Nanobody designs against Ata19

The target is the Ata19 protein from Actinomycetes: MTATDDTRRDHVIELVKKALADRPHIADPDSLTADTPLGAAGVDSLDLIVIFSYFEKHWAIPFDDDVLDPGLFDTFGSLAATLLAQADAHGRELV

The starting nanobody, numbered sequentially along its chain, is: QVQLQESGGGLVQAGGSLRLSCAASGRIPSDLVLAWFRQTPGKEREFVAAIDWEDGSTLYADSVKGRLTISRGNAKNTVSLQMNVLKPDDTAVYYCAALQLVGGAFLVYWGQGTQVTVSS

In silico complex, binder last:
């Protein structure tokens, strides 16, 4: 990951926090970093659906098998990297 | 390993209704989420609806709100998708999915799919 890639990933983490804004069981957004495990923050399977639906709605990021593969979503950083890779594959800019 | 059994698909006229059902069996996680996705030929799978079995929380895609309702079924670890006021655009293979977060990994188990065809 380059410094530019780290900046893009950190931006996607902020977008994920926005997607979760209405989920009351999620840990304080200010405490979440790229290294925070999803489970430690209280993120469950329904929350992941909320996140992917948010990105599909706002940036047309498809809900497909490449995003749903096991082992890609253990931290906020890895989740953000997956979303960013999907956006790049479809020519979308996450702003 | 979770096994999923779907039922209820078929042919229906526009404006009609169908009820899909999905039952999960096997090793059922305590945090089971059951969801419906749909797919038309040549397109990606599209999220439709999900429900957390334990607390009954639901989530819907914007395209289906007000017409489709996901609910717990009569049997444990069973969900139904009530589909009302069906449109030709609802024609798709509907897949049940079981979703689980295990040790930080997001796991998805898919059903075989059931065809819903809405004729004009």
């Amino acid at each position: 990951m380059t410094a530019t890639d780290d900046t893009r990933r950190d931006h996607v983490i902020e977008l994920v926090k926005k997607a979760l804004a209405d989920r009351p069981h999620i840990a304080d957004p200010d405490s979440l970093t790229a290294d925070t495990p999803l489970g430690a923050a209280g993120v469950d399977s329904l929350d992941l659906i909320v996140i992917f639906s948010y990105f599909e709605k706002h940036w047309a990021i498809p809900f497909d098998d490449d995003v749903l593969d096991p082992g890609l979503f253990d931290t906020f950083g890895s989740l953000a990297a997956t979303l960013l890779a999907q956006a790049d594959a479809h020519g979308r800019e996450l702003v | 390993q979770v096994q999923l059994q779907e039922s209820g698909g078929g042919l229906v006229q526009a404006g009609g209704s169908l009820r899909l059902s999905c039952a999960a069996s096997g090793r059922i996680p305590s945090d089971l989420v059951l969801a419906w996705f749909r797919q038309t030929p040549g397109k990606e799978r599209e999220f439709v609806a999900a429900i957390d079995w334990e607390d009954g929380s639901t989530l819907y895609a914007d395209s289906v709100k007000g017409r489709l309702t996901i609910s717990r079924g009569n049997a444990k670890n069973t969900v139904s998708l009530q589909m009302n006021v069906l449109k030709p655009d609802d024609t798709a293979v509907y897949y049940c999915a079981a979703l689980q977060l295990v040790g930080g990994a997001f796991l998805v188990y898919w059903g075989q799919g059931t065809q819903v065809t809405v004729s004009s």

All structures and effects described here come from computation, and none was measured in an experiment.

Q: What does Leu99Gln do in the binder's CDR3?

A: It causes a large predicted loss, so the starting nanobody remains the parent sequence, the best so far. Leu99 rests against the target's helical Ile49, whereas the glutamine design has no reliable modelled pose. A polar amide probably suits this hydrophobic spot poorly.

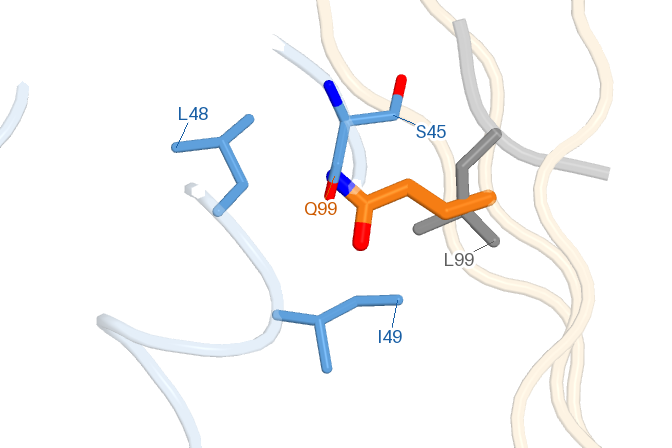
Leu99Gln is shown near target Ser45, Leu48 and Ile49, with the old side chain gray, the new one orange and the target's residues blue. Throughout, dashed lines are the polar contacts of just the one model drawn; the text counts only contacts that most of the models share.

Q: How does Val33Pro in CDR1 fare?

A: It is a much poorer predicted binder and is dropped. Val33 lies against target Ser45 and Leu46, but with proline no dependable pose emerges. Proline restricts the backbone and lacks an amide hydrogen, either of which could disturb this site.

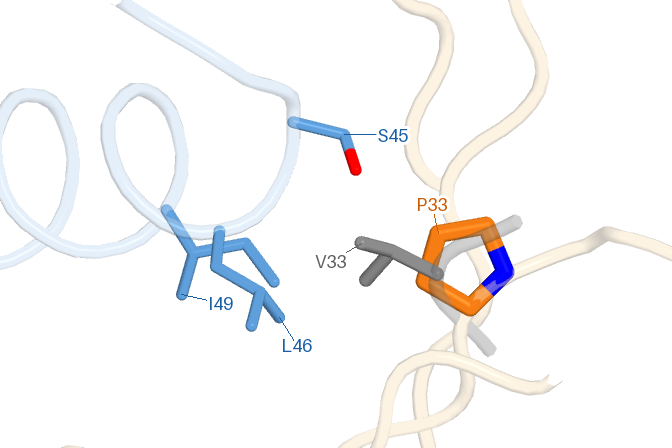
Val33Pro is shown with target Ser45, Leu46 and Ile49.

Q: What happens with Phe106Met in CDR3?

A: It is predicted to be tolerated, with no gain, and the parent sequence stands. Phe106 touches target Ser45, Leu48, Leu68 and Phe73, while methionine holds only Leu48. The contacts do not explain why this costs so little.

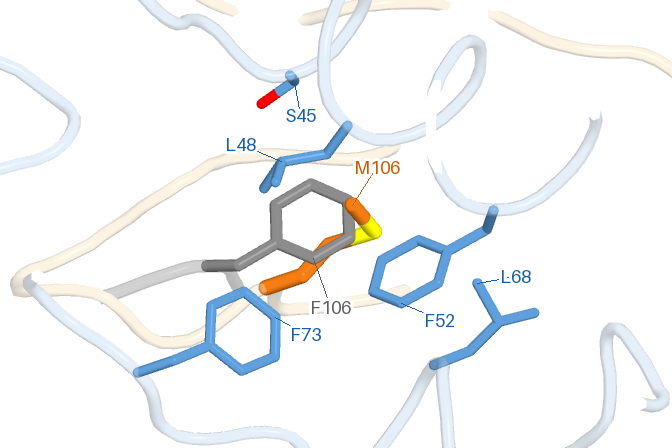
Phe106Met is shown among target Ser45, Leu48, Phe52, Leu68 and Phe73.

Q: What about Leu32Asp/Phe106Leu, in CDR1 and CDR3?

A: Predicted affinity is lower, and neither change is kept. Leu32 has no consistent target contact, Phe106 covers the patch around target Leu48, and the new design cannot be placed with confidence. The added charge could unsettle CDR1, or leucine could fill the patch less well; this design cannot separate the two.

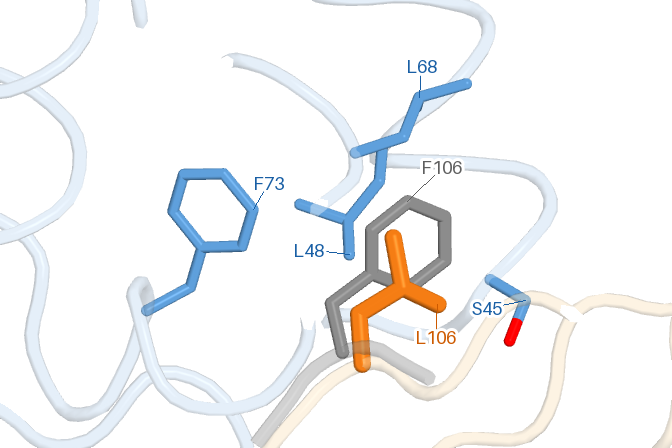
Phe106Leu is shown with target Ser45, Leu48, Leu68 and Phe73.

Q: What is the effect of Gly104Tyr in CDR3?

A: Predicted affinity is about the same, so glycine stays. Gly104 only grazes target Phe73 and Asp74, while tyrosine lies against Asp74. There seems to be room for a ring beside this target loop, but little reward for it.

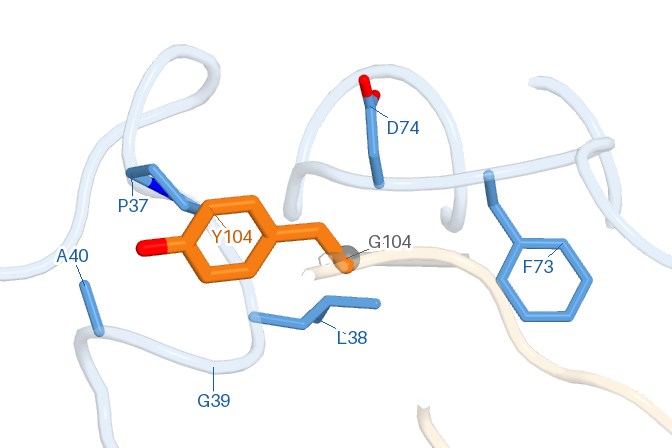
Gly104Tyr is shown near target Leu38, Phe73 and Asp74.

Q: And Gly104Ile?

A: This is predicted to impair binding and is set aside. Glycine's light contact with target Phe73 and Asp74 gives way to an uncertain pose. Since tyrosine fits, size alone is an unlikely cause; isoleucine's branching next to the backbone may strain the loop.

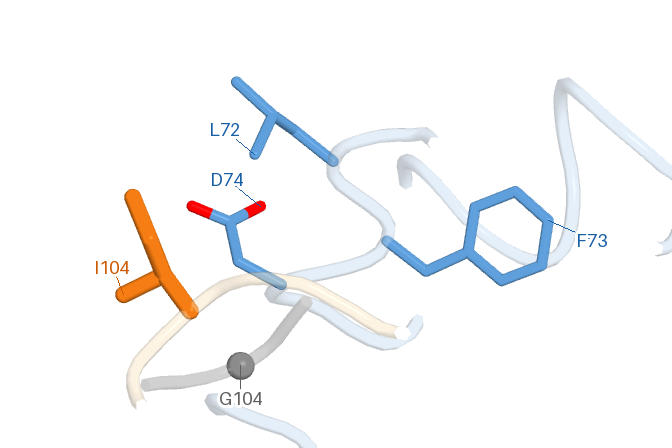
Gly104Ile is shown beside target Leu72, Phe73 and Asp74.

Q: How does Leu101Phe in CDR3 compare?

A: It is a better predicted binder and becomes the parent sequence. Leu101 makes a backbone hydrogen bond to target Ser45, whereas phenylalanine packs against Leu38, Asp44, Ser45 and Leu48. The binder's Phe106 also reaches target Phe52. The broad ring probably covers this partly hydrophobic surface more fully.

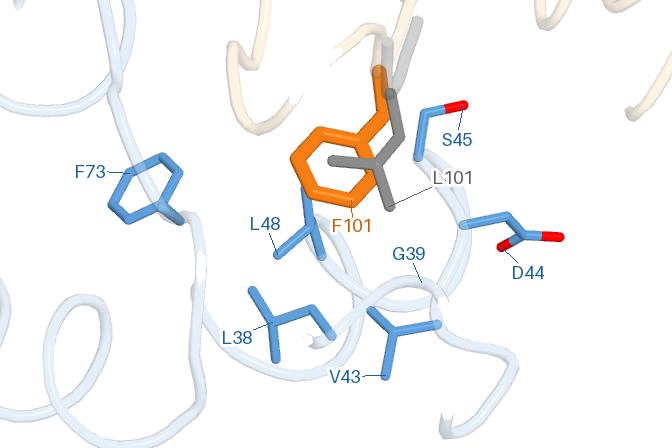
Leu101Phe is shown among target Leu38, Val43, Asp44, Ser45, Leu48 and Phe73.

Q: What does Gly104Ile do with Phe101 in place?

A: It is predicted to be very damaging, and glycine is retained. Gly104 now shares a backbone-to-backbone hydrogen bond with target Phe73, and the isoleucine design again lacks a trustworthy pose. Branching may prevent the loop shape this bond requires.

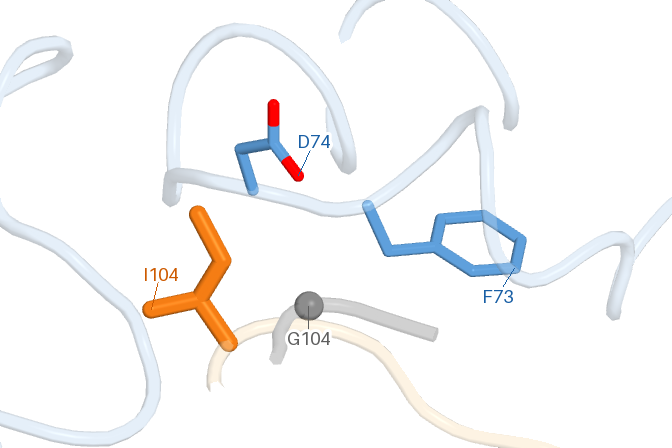
Gly104Ile is shown next to target Phe73 and Asp74.

Q: What comes of Ser57Glu in CDR2?

A: It gives a predicted gain and is carried forward. Serine scarcely reaches target Leu46, while glutamate packs against it and forms a salt bridge with target Arg23. The binder's Phe106 also picks up target Gly71. Glutamate plausibly suits both neighbours, laying its carbon chain on the leucine and offering its charge to the arginine.

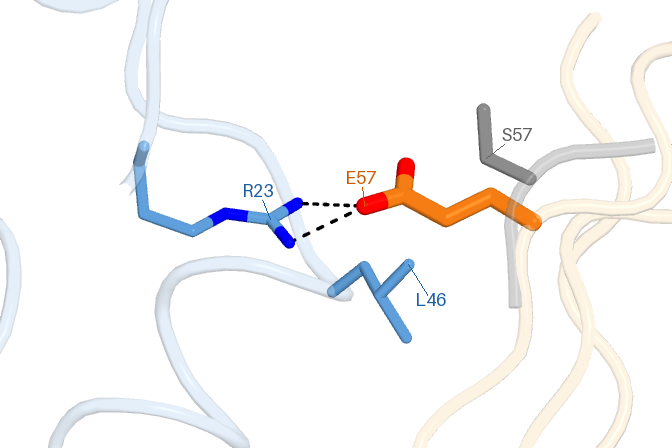
Ser57Glu is shown with target Arg23 and Leu46.

Q: What about Trp53Leu, also in CDR2?

A: The change is predicted to be neutral and is not adopted. Neither side chain makes lasting contact with the target, which probably explains the indifference.

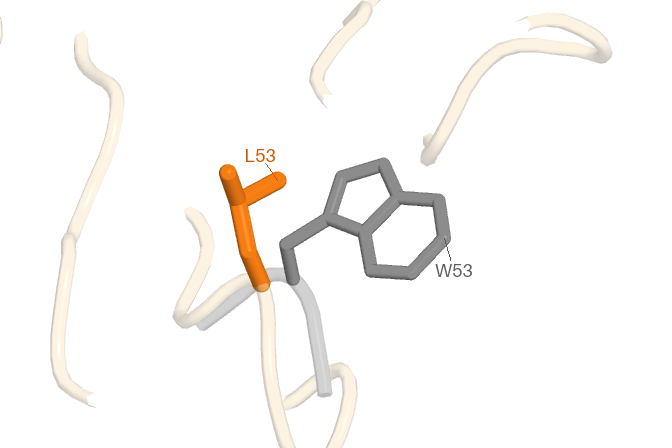
Trp53Leu is shown with no target residue close enough to be drawn.

Q: How does Ala50Pro in CDR2 fare?

A: Predicted affinity is much lower, so alanine stays. Ala50 just brushes target Leu46, and proline packs on both Leu46 and Ile49. The binder's Val33 and Phe101 gain contacts with target Ser45, but its Leu59 and Phe106 lose Ile49, and Phe106 loses target Phe52. Proline may distort its strand and shift the surrounding hydrophobic fit.

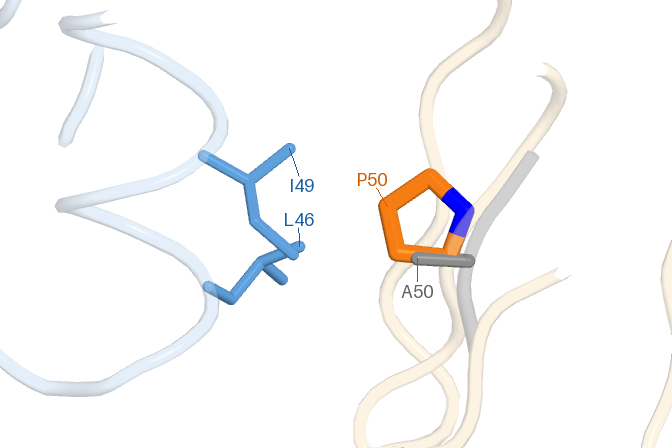
Ala50Pro is shown against target Leu46 and Ile49.

Q: What does Val108Thr do in CDR3?

A: It brings a predicted loss and is discarded. Valine packs against target Leu68, whereas threonine hydrogen-bonds to that residue's backbone. The binder's Val33 and Phe101 again gain contacts with target Ser45, while Phe101 loses target Asp44 and Phe106 loses target Ile49. The new bond apparently does not repay the lost nonpolar contact.

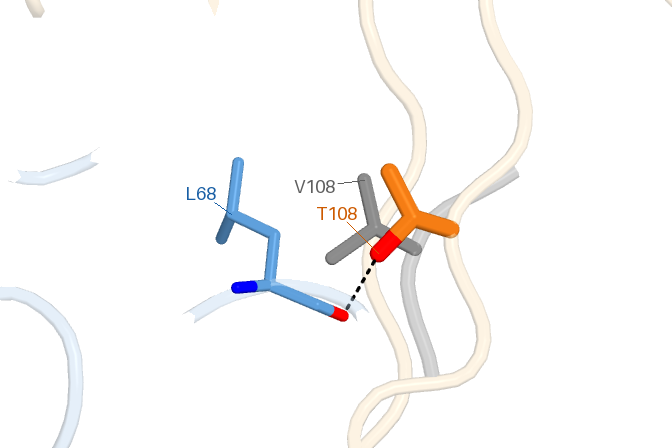
Val108Thr is shown beside target Leu68.

Q: What happens with Phe101Tyr/Phe106Asn/Val108Asp, all in CDR3?

A: The design is a far poorer predicted binder, and the parent sequence is unchanged. Tyr101 keeps target Ser45 and Leu48 but gives up Leu38, Asp44 and Phe73. Asn106 trades phenylalanine's broad hydrophobic contact and backbone bond with target Gly71 for a bond to the Leu68 backbone and contact with Pro70. Asp108 hardly reaches Leu68, and the binder's Gly104 loses its bond with target Phe73. Together, the polar groups probably match this oily surface badly, though no single change can be blamed.

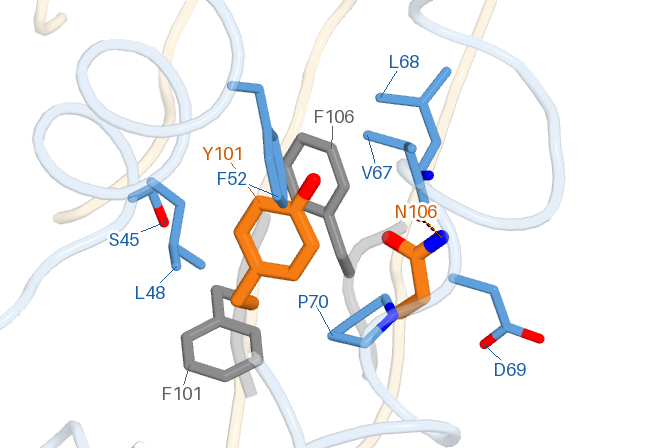
Phe106Asn and Phe101Tyr are shown near target Ser45, Leu48, Phe52, Leu68 and Pro70, with the old binder laid onto the new pose.

Q: What is the result of Leu34Ile/Leu99Phe, in CDR1 and CDR3?

A: The pair is predicted to improve binding, and both enter the parent sequence. Position 34 has no steady target contact before or after. Phe99 keeps leucine's contact with target Ile49 and extends to Phe63. The binder's Asp31 gains hydrogen bonds to target Ser45, although it nears the like-charged Asp44; binder Leu59 and Phe101 lose target Leu46 and Asp44, respectively. The ring's longer reach is a plausible cause, but Ile34 may contribute indirectly.

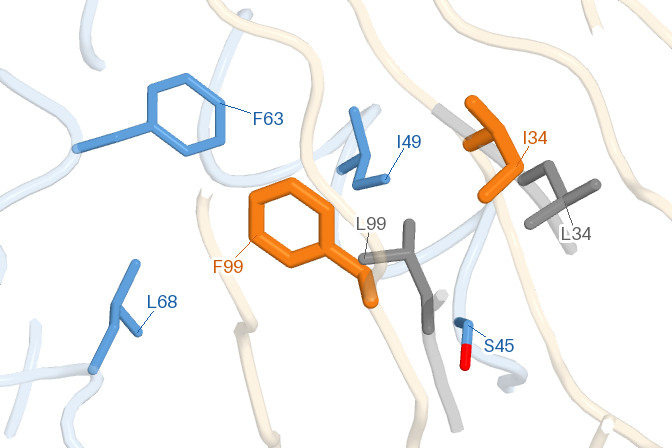
Leu99Phe and Leu34Ile are shown with target Ser45, Ile49, Phe63 and Leu68.

Q: How does Phe106Leu behave on its own?

A: It is predicted to be damaging here, so phenylalanine remains. Leucine keeps target Leu48, Phe73 and the backbone bond with Gly71, but loses Phe52 and Leu68. The binder's Asp31 also loses its bonds to target Ser45, while Leu59 and Phe101 regain their lost contacts. In this setting, the smaller side chain seems to leave the patch underfilled.

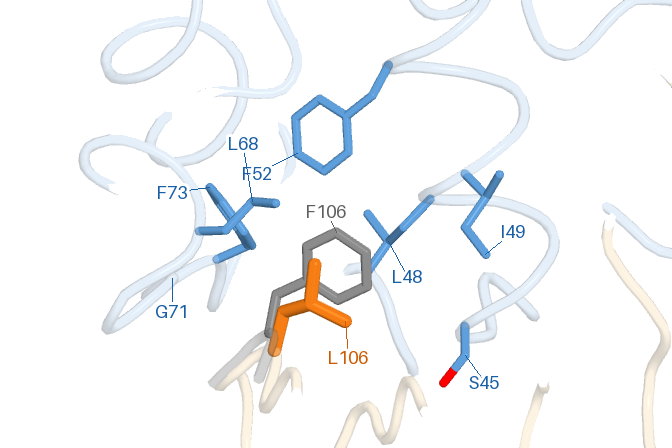
Phe106Leu is shown among target Leu48, Phe52, Leu68, Gly71 and Phe73.

Q: And Phe99Thr?

A: Predicted affinity is lower, and Phe99 is kept. Threonine still touches target Ile49 and adds hydrogen bonds to Ser45, but no longer reaches Phe63, and the binder's Asp31 loses its own bonds to Ser45. Along with the glutamine result, this suggests that position 99 needs hydrophobic bulk more than polar bonding.

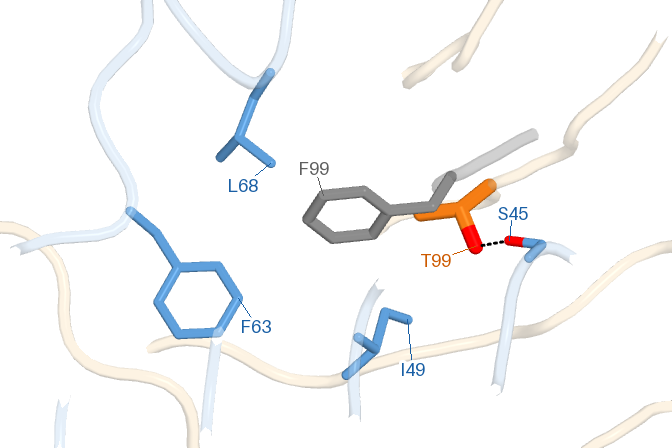
Phe99Thr is shown with target Ser45, Ile49, Phe63 and Leu68.

Q: What does Val33Ala/Ala105Val/Phe106Leu do across CDR1 and CDR3?

A: The combination is predicted to be advantageous and becomes the parent sequence. Ala33 keeps target Ser45 and Leu46, gives up Ile49 and adds a backbone hydrogen bond to Ser45. Val105 packs on target Leu72, which alanine only grazed. Leu106 now retains all of phenylalanine's contacts, including target Phe52 and Leu68. Backbone bonds to Ser45 shift from binder Asp31 and Phe101 to Ala33 and Phe99, and Phe101 gains target Val43 and Asp44. Since Phe106Leu alone is a predicted loss, one or both companion changes probably help the loops settle differently.

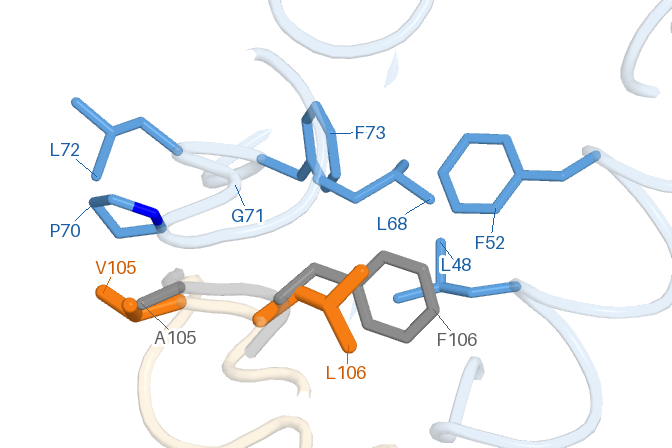
Phe106Leu and Ala105Val are shown with target Leu48, Phe52, Leu68, Gly71, Leu72 and Phe73.

Q: What about Asp31Thr/Leu107Thr, in CDR1 and CDR3?

A: Predicted affinity is essentially unchanged, and neither change is taken up. Thr31 removes the like-charge pairing with target Asp44 but holds Ser45 only through a backbone bond. Thr107 gives up leucine's contact with target Pro70 and merely skims Asp69. Binder Leu106 and Val108 also lose target Phe52 and Leu68, respectively. Relief of repulsion may offset the weaker packing.

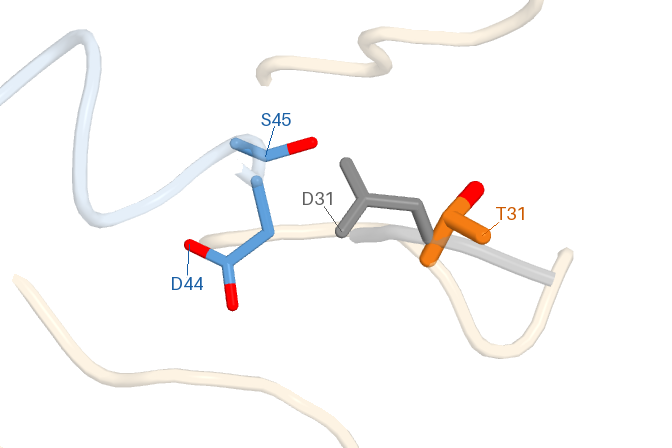
Asp31Thr is shown next to target Asp44 and Ser45.

Q: Which design is best overall?

A: It carries Val33Ala/Leu34Ile/Ser57Glu/Leu99Phe/Leu101Phe/Ala105Val/Phe106Leu, and is a far better predicted binder than the start, with a confidently modelled interface.

Its sequence is: QVQLQESGGGLVQAGGSLRLSCAASGRIPSDLAIAWFRQTPGKEREFVAAIDWEDGETLYADSVKGRLTISRGNAKNTVSLQMNVLKPDDTAVYYCAAFQFVGGVLLVYWGQGTQVTVSS

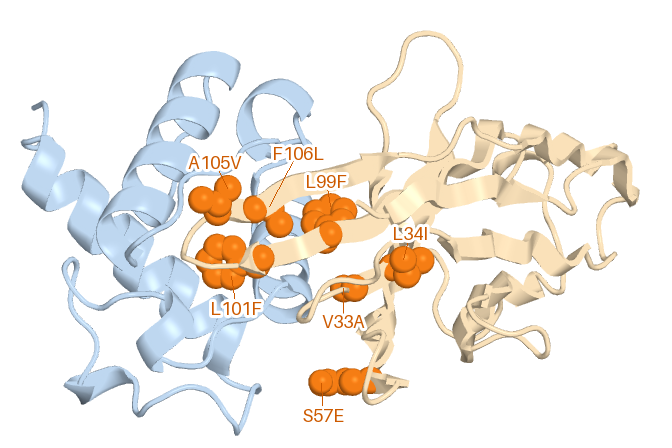
The whole final complex is shown with the target pale blue, the binder pale orange and the side chains that differ from the start as orange spheres.

Q: What does this target want from a binder?

A: The predictions favor hydrophobic coverage of its helices and adjoining loops. Phenylalanine at binder position 99 spans target Ile49 and Phe63, and another at 101 covers Leu38, Val43, Leu48 and Phe73. Position 106 needs a sizeable nonpolar side chain around target Leu48, Phe52 and Leu68, with leucine favored only alongside Ala33 and Val105. Binder Val105 and Val108 extend the coverage to target Leu72 and Leu68, while the unvaried Phe37, Phe47 and Leu59 pack around target Phe63, Ile49 and Val50.

Polar contacts complete the modelled interface. Glutamate at binder position 57 pairs with target Arg23, and framework Arg45 and Asp62 pair with target Asp65 and Lys57. The backbones of binder residues 33, 99, 104 and 106 bond to target Ser45, Phe73 and Gly71.

The predictions disfavor proline at binder positions 33 and 50, isoleucine in place of Gly104, and polar replacements at 99 or 108, even where these add a hydrogen bond.